An antibody Fv against the ISDra2 transposase TnpA

An arginine projecting from a helix of the ISDra2 transposase TnpA gave this binding site much of its character. In the starting antibody Fv, a leucine and a tryptophan lay against it while an aspartate paired with its charge. All structures and binding outcomes described here were predicted by computation, and none came from an assay.

Target sequence: MTYVILPLEMKKGRGYVYQLEYHLIWCVKYRHQVLVGEVADGLKDILRDIAAQNGLEVITMEVMPDHVHLLLSATPQQAIPDFVKALKGASARRMFVAYPQLKEKLWGGNLWNPSYCILTVSENTRAQIQKYIESQHDKE

Starting Fv: VH: QVQLVQSGAEVKKPGASVKVSCKASGYTFTGYSMHWVRQAPGQGLEWMGRIFPGDGVAKYAPRLQDRVTMTRDTSTSTVYMELSSLRSEDTAVYYCARGGSLGPKYWGQGTTVTVSS VL: DVVMTQSPLSLPVTLGQPASISCKSSQSLQLSDGSSALNWFQQRPGQSPRRLIYWASTRDSGVPDRFSGSGSGTDFTLKISRVEAEDVGVYYCMQSLEEPYTFGQGTRLEIK

In silico complex, binder last:
Amino acid sequence: MTYVILPLEMKKGRGYVYQLEYHLIWCVKYRHQVLVGEVADGLKDILRDIAAQNGLEVITMEVMPDHVHLLLSATPQQAIPDFVKALKGASARRMFVAYPQLKEKLWGGNLWNPSYCILTVSENTRAQIQKYIESQHDKE
Amino acid sequence: QVQLVQSGAEVKKPGASVKVSCKASGYTFTGYSMHWVRQAPGQGLEWMGRIFPGDGVAKYAPRLQDRVTMTRDTSTSTVYMELSSLRSEDTAVYYCARGGSLGPKYWGQGTTVTVSS
Amino acid sequence: DVVMTQSPLSLPVTLGQPASISCKSSQSLQLSDGSSALNWFQQRPGQSPRRLIYWASTRDSGVPDRFSGSGSGTDFTLKISRVEAEDVGVYYCMQSLEEPYTFGQGTRLEIK
């Protein structure tokens, strides 16, 4: 278990390899249950478009009535605050224009809560990575 | 598949009212907006307003807001548009259209309303 | 209200040749992310309108790729790369930035 603990498809750039996958979650303002029907369908399309425009790969998307889950792949050049701002900010603006009925429940003009949860995703546990690192000293 | 079937043609006198129905099928009725758009003979399209069947809340074009009422019946999956105080210039084909992103997407067959003395 | 102006109003085209329809708005339709709230519709003779394009350049499902939309802000274009007989009809742009939604006057496409 040395050089072969990188089990997934790794991506390459000039002089590096990476796997940068994130579970990103955020909620509707006040947890209103507005992401249903045409709004849910439209949000999925809008988020896929915004992700593509920003060079992000959407691996999985689940839209729940009051929150969004994304599994994303990003490059090393992409900063988390920047792509979260793009996804949440641009989607909110497009959604209010595309589905004006949202204003009836969100008359303050905010679709999303300002917060979000982001986690890195890996098949390797912290303990597995730590043991791998520690074993490098012994072999060298 | 989305289907919108409208009521039949109407002939009305000036000052009367007309109520056009639009029966929806092939999707969750309460989850999608319904728009109404009309087209006078040989003319372009005019957006009249929309209703969201889930809560029954409607918005009307300001030019028509004093004369138009949109309602729905969730038990029959039907939207209604009523236009009162009819004038000869209200002669048009009236379309219902289920909303998509940015407005009307799937259109009914149209209902001809003729207003003549 | 946002005024939408189309040109030309009548467009005779030879089969197999390209067609181009212009639409201009009285104010910018652009959102802060650069997208524009502009739609294109086709109405074939005797039929209901059909949406072709939304967000200025996104083809609706089932729309042939010979139809393309471009432009942003106030100036928009619908192009048909090779006109077919079934393309006869009237084409409308519509703004969806703000209610009331408003349409252009229409462009009648005919085969010469």

HC and LC denote the antibody's heavy and light chains, each numbered sequentially. At the outset, LC loops surrounded that arginine, target Arg94, while CDR-H1 hydrogen-bonded to target Glu38 and Asp41. Each variant was compared with the parent, the best design up to that point.

The variant combining HC Gly99Thr and HC Ser101Asn had a predicted grip no tighter or looser than the parent's. Both CDR-H3 positions had only grazed the target. HC Thr99 now rested against target Glu38, and HC Asn101 made a backbone hydrogen bond to target Tyr99. The added contacts brought no net benefit, and the pair was set aside.

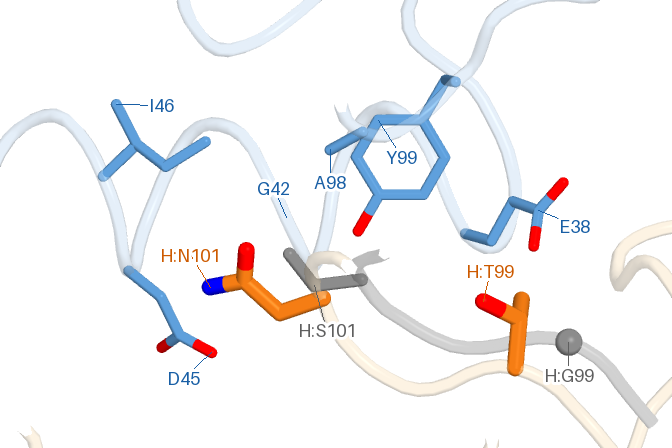
HC Gly99Thr and HC Ser101Asn near target Glu38, Asp45 and Tyr99, with old side chains gray, new ones orange and target residues blue. These views use one predicted model apiece and draw its polar contacts as dashes; the text counts only contacts that most of the models share.

With HC Val57His and LC Leu97Trp, the modelled interaction lost much of its strength. The original residues, in CDR-H2 and CDR-L3, had lightly brushed target Glu104 and Val97, respectively. The variant could not be placed reliably on the target, so although crowding by larger rings was plausible, neither mutation could be singled out.

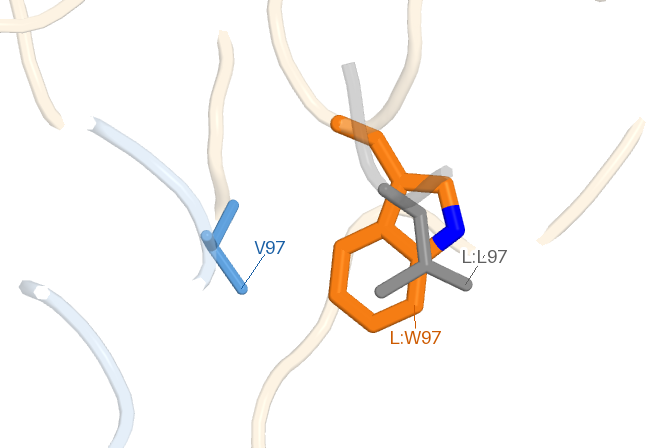
LC Leu97Trp beside target Val97.

Edited by HC Leu102Pro, the Fv was expected to bind less strongly. Leucine and proline both lay against target Ala98, so the contacts did not explain the loss. Proline restricts the backbone and may have suited CDR-H3 poorly.

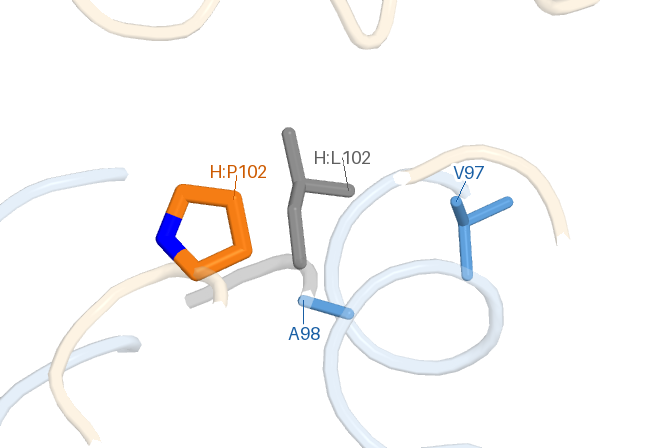
HC Leu102Pro beside target Val97 and Ala98.

When introduced together, LC Thr58Lys and LC Ser96Ala improved predicted binding. The CDR-L2 threonine had made no lasting contact, whereas the longer, positively charged lysine reached target Asp49 and formed a salt bridge. LC position 96, in CDR-L3, only skimmed target Val97 before and after. Elsewhere, HC Asp55 no longer sat near the like charge of target Glu104. The salt bridge offered a reasonable explanation, but neither mutation was tested alone. Both passed into the new parent.

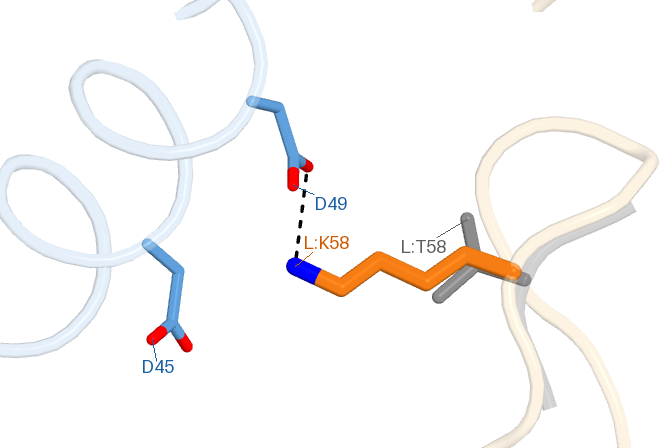
LC Thr58Lys with target Asp45 and Asp49.

In the case of HC Gly99Thr alone, computed binding was essentially unaffected. Threonine again leaned on target Glu38, but HC Leu102 lost its contact with target Val97 and its backbone hydrogen bond to target Ala98. Gains and losses may have cancelled, and glycine was retained.

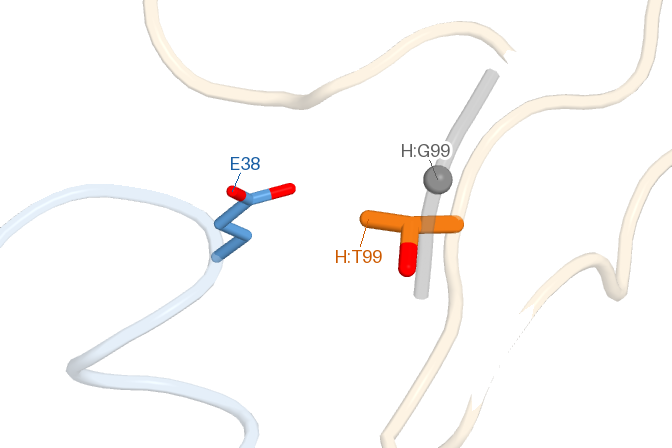
HC Gly99Thr beside target Glu38.

The LC Ser32Tyr variant's predicted grip was looser than the parent's. This CDR-L1 serine had hydrogen-bonded to target Arg93, whereas tyrosine merely lay against it. Both residues carry a hydroxyl, but the rigid ring probably held it too far out to preserve the bond.

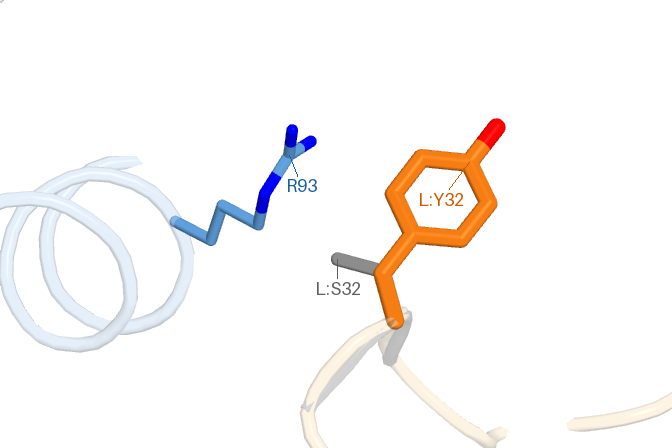
LC Ser32Tyr beside target Arg93.

The interaction modelled for HC Arg50Trp lost strength against the parent. The CDR-H2 arginine had touched target Gln101 and formed a salt bridge with target Glu104. Tryptophan covered target Pro100 and Gln101 but offered no charge, suggesting that extra packing could not replace the ion pair.

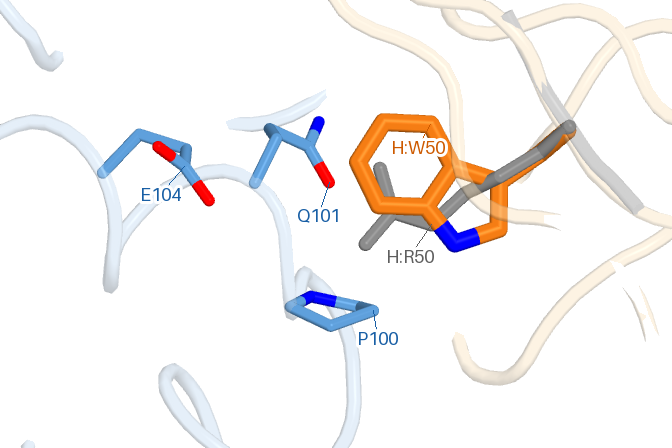
HC Arg50Trp with target Pro100, Gln101 and Glu104.

Given LC Leu31Trp and LC Lys58Asn, the Fv was predicted to bind far less strongly. The CDR-L1 leucine had nestled among target Arg93, Arg94 and Val97, and the lysine had paired with target Asp49. No dependable model of the new complex emerged. Tryptophan may have been too bulky, and neutral asparagine could not form a salt bridge, but their separate costs remained unknown.

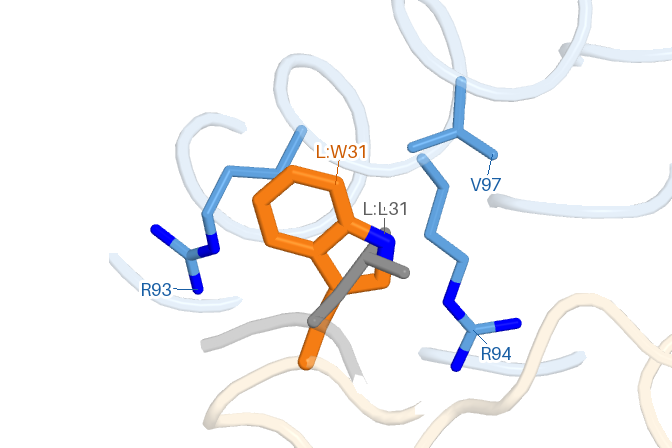
LC Leu31Trp with target Arg93, Arg94 and Val97.

When introduced into the parent, LC Asp33Arg severely impaired computed binding. The CDR-L1 aspartate had rested on target Ala90 and paired with target Arg94. Arginine kept neither contact and only glanced off target Gln53. Even CDR-H1 was disturbed, as HC Gly31 and HC Tyr32 lost their hydrogen bonds to target Glu38 and Asp41. Repulsion from target Arg94 had probably shifted the whole Fv.

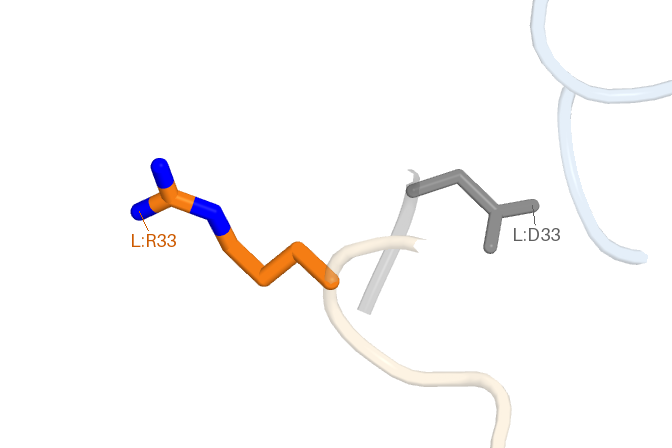
LC Asp33Arg, with the parent superimposed on the variant's pose.

As for LC Ser32Gln, predicted binding was about the same. Glutamine kept the hydrogen bond to target Arg93 and also lay along that residue. Set beside the tyrosine result, this suggested that the bond mattered more than added packing. Serine stayed in the parent.

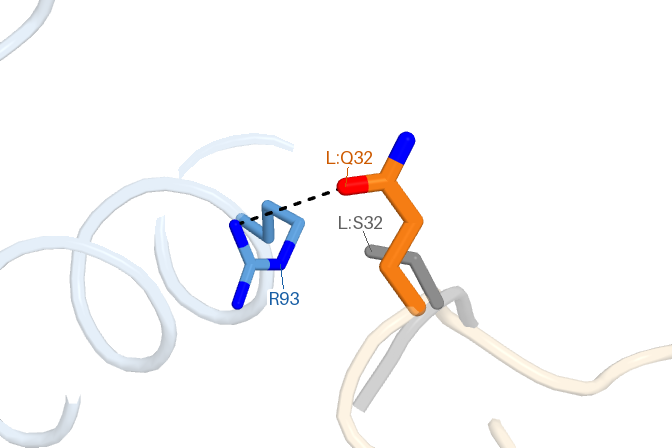
LC Ser32Gln beside target Arg93.

The LC Ala96Gly variant's modelled grip was slightly tighter than before. Glycine, like alanine, scarcely reached target Val97. The new contacts arose at target Asp45, which gained a hydrogen bond and packing from framework residue LC Tyr54, and a salt bridge from LC Lys58. Removing the methyl group may have let the chain settle differently, although similar bonds had appeared with LC Ser32Gln without benefit. This variant became the parent.

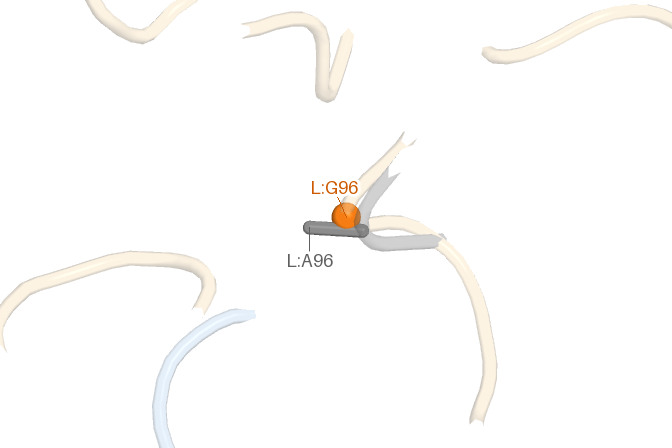
LC Ala96Gly in close-up.

The interaction computed for HC Ser33Thr kept roughly the parent's strength. Threonine preserved this CDR-H1 position's backbone and side-chain hydrogen bonds to target Glu38 and also bonded to target Gln101. Either small hydroxyl residue appeared to serve, and serine was kept.

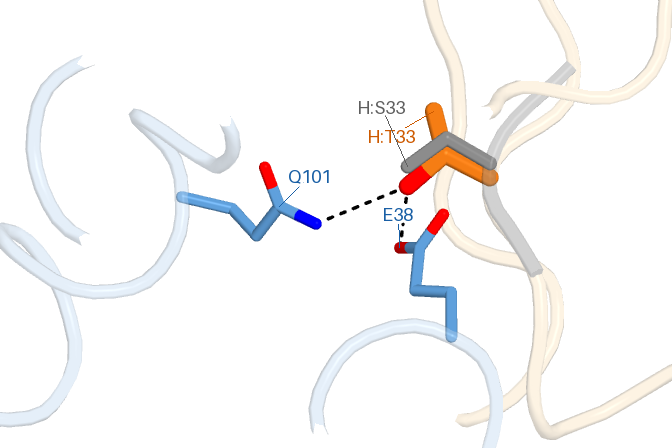
HC Ser33Thr with target Glu38 and Gln101.

With HC Val57Ile and HC Leu102Pro, the Fv was expected to bind less strongly. Isoleucine, like valine, hardly met target Glu104. Proline, which has no amide hydrogen, stayed against target Ala98 but lost leucine's backbone hydrogen bond to it and the contact with target Val97. Neighbouring HC Ser101 also traded its bonds with target Tyr99 for contact with target Asp41. Proline was the likelier cause, having been unfavorable alone in an earlier parent.

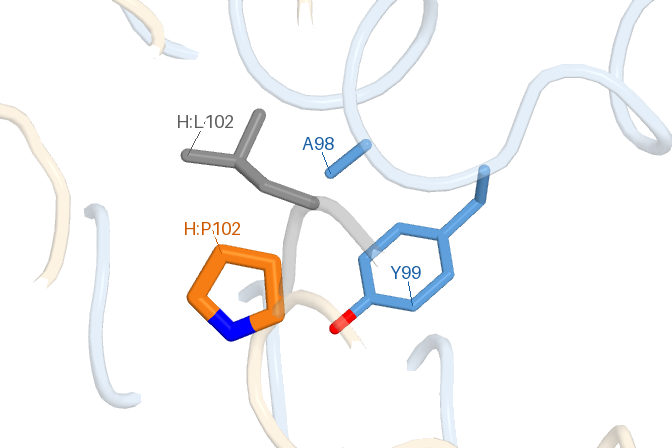
HC Leu102Pro near target Ala98 and Tyr99, with the parent superimposed on the variant's pose.

When introduced alone, HC Ser101Asn slightly improved predicted binding. Serine had bonded to target Tyr99 through both backbone and side chain. Asparagine kept the backbone bond, while its longer side chain hydrogen-bonded to target Asp45 and touched target Ile46. These gains apparently outweighed the loss of the backbone bond between HC Leu102 and target Ala98, and the mutation was carried forward. Its earlier lack of effect could have reflected either the accompanying HC Gly99Thr or the different parent.

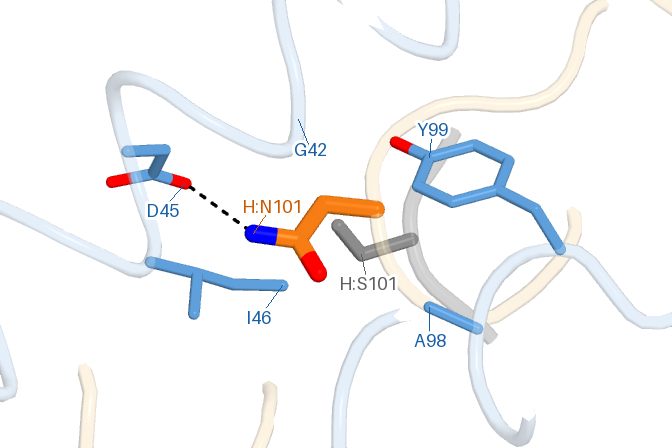
HC Ser101Asn with target Asp45, Ile46 and Tyr99.

In the case of HC Asn101Arg, modelled binding suffered greatly. Arginine kept the backbone bond to target Tyr99, stretched along target Asp41 and Asp45, and bonded to the backbone of the former, yet formed a salt bridge with neither. The hydrogen bond to target Asp45 and the contact with target Ile46 disappeared, while LC Leu31 came away from target Arg94 and LC Trp55 from target Val97. The side chain was probably too long, however suitable its charge seemed.

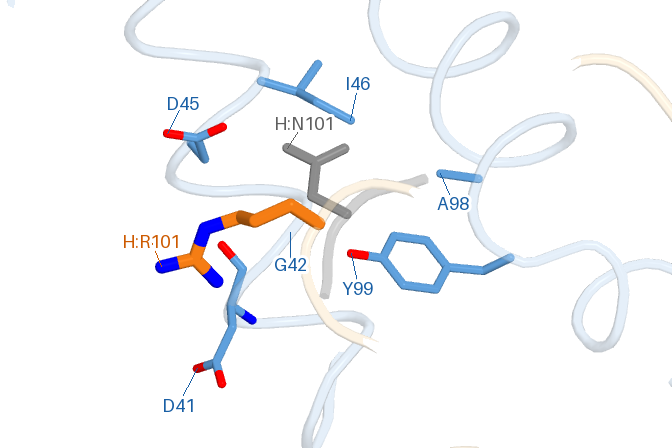
HC Asn101Arg with target Asp41, Asp45, Ile46 and Tyr99.

The best design overall differed from the start by HC Ser101Asn, LC Thr58Lys and LC Ser96Gly, the last reached by way of alanine. It was predicted to bind far better than the starting Fv, and its interface was modelled with confidence.

Final Fv: VH: QVQLVQSGAEVKKPGASVKVSCKASGYTFTGYSMHWVRQAPGQGLEWMGRIFPGDGVAKYAPRLQDRVTMTRDTSTSTVYMELSSLRSEDTAVYYCARGGNLGPKYWGQGTTVTVSS VL: DVVMTQSPLSLPVTLGQPASISCKSSQSLQLSDGSSALNWFQQRPGQSPRRLIYWASKRDSGVPDRFSGSGSGTDFTLKISRVEAEDVGVYYCMQGLEEPYTFGQGTRLEIK

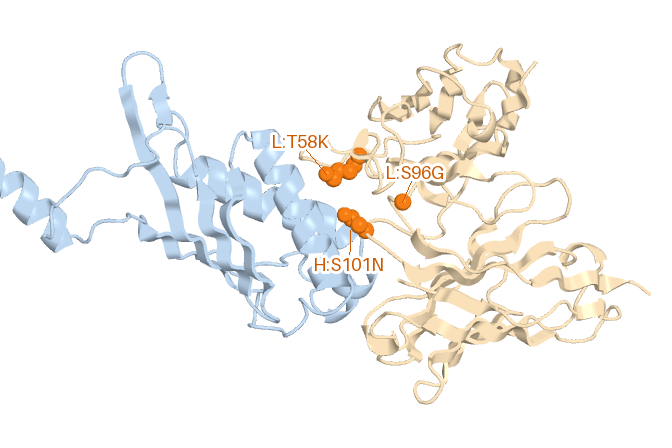
The final complex, with the target pale blue, the Fv pale orange and side chains that differ from the start as orange spheres.

Taken together, the predictions favored a binder that matched both the basic and the acidic parts of this site. On the basic helix, they favored a negative charge at LC 33 for target Arg94, a hydrogen-bonding serine or glutamine at LC 32 for target Arg93, and leucine at HC 102 against target Val97 and Ala98. LC Leu31 and LC Trp55 supplied further hydrophobic packing there.

On the acidic side, the favored designs had a small hydroxyl residue at HC 33 for target Glu38, HC Tyr32 against target Asp41, and a compact polar residue, preferably asparagine, at HC 101 near target Asp45. They also carried glycine at LC 96, arginine at HC 50 and lysine at LC 58, although the salt bridges these last two made in earlier models were not evident in the final one. The predictions argued against arginine at LC 33 or HC 101, proline at HC 102, and large aromatic rings in place of the polar residues at LC 32 and HC 50. Tryptophan at LC 31 or LC 97 was also suspect, though each was tested only alongside another mutation.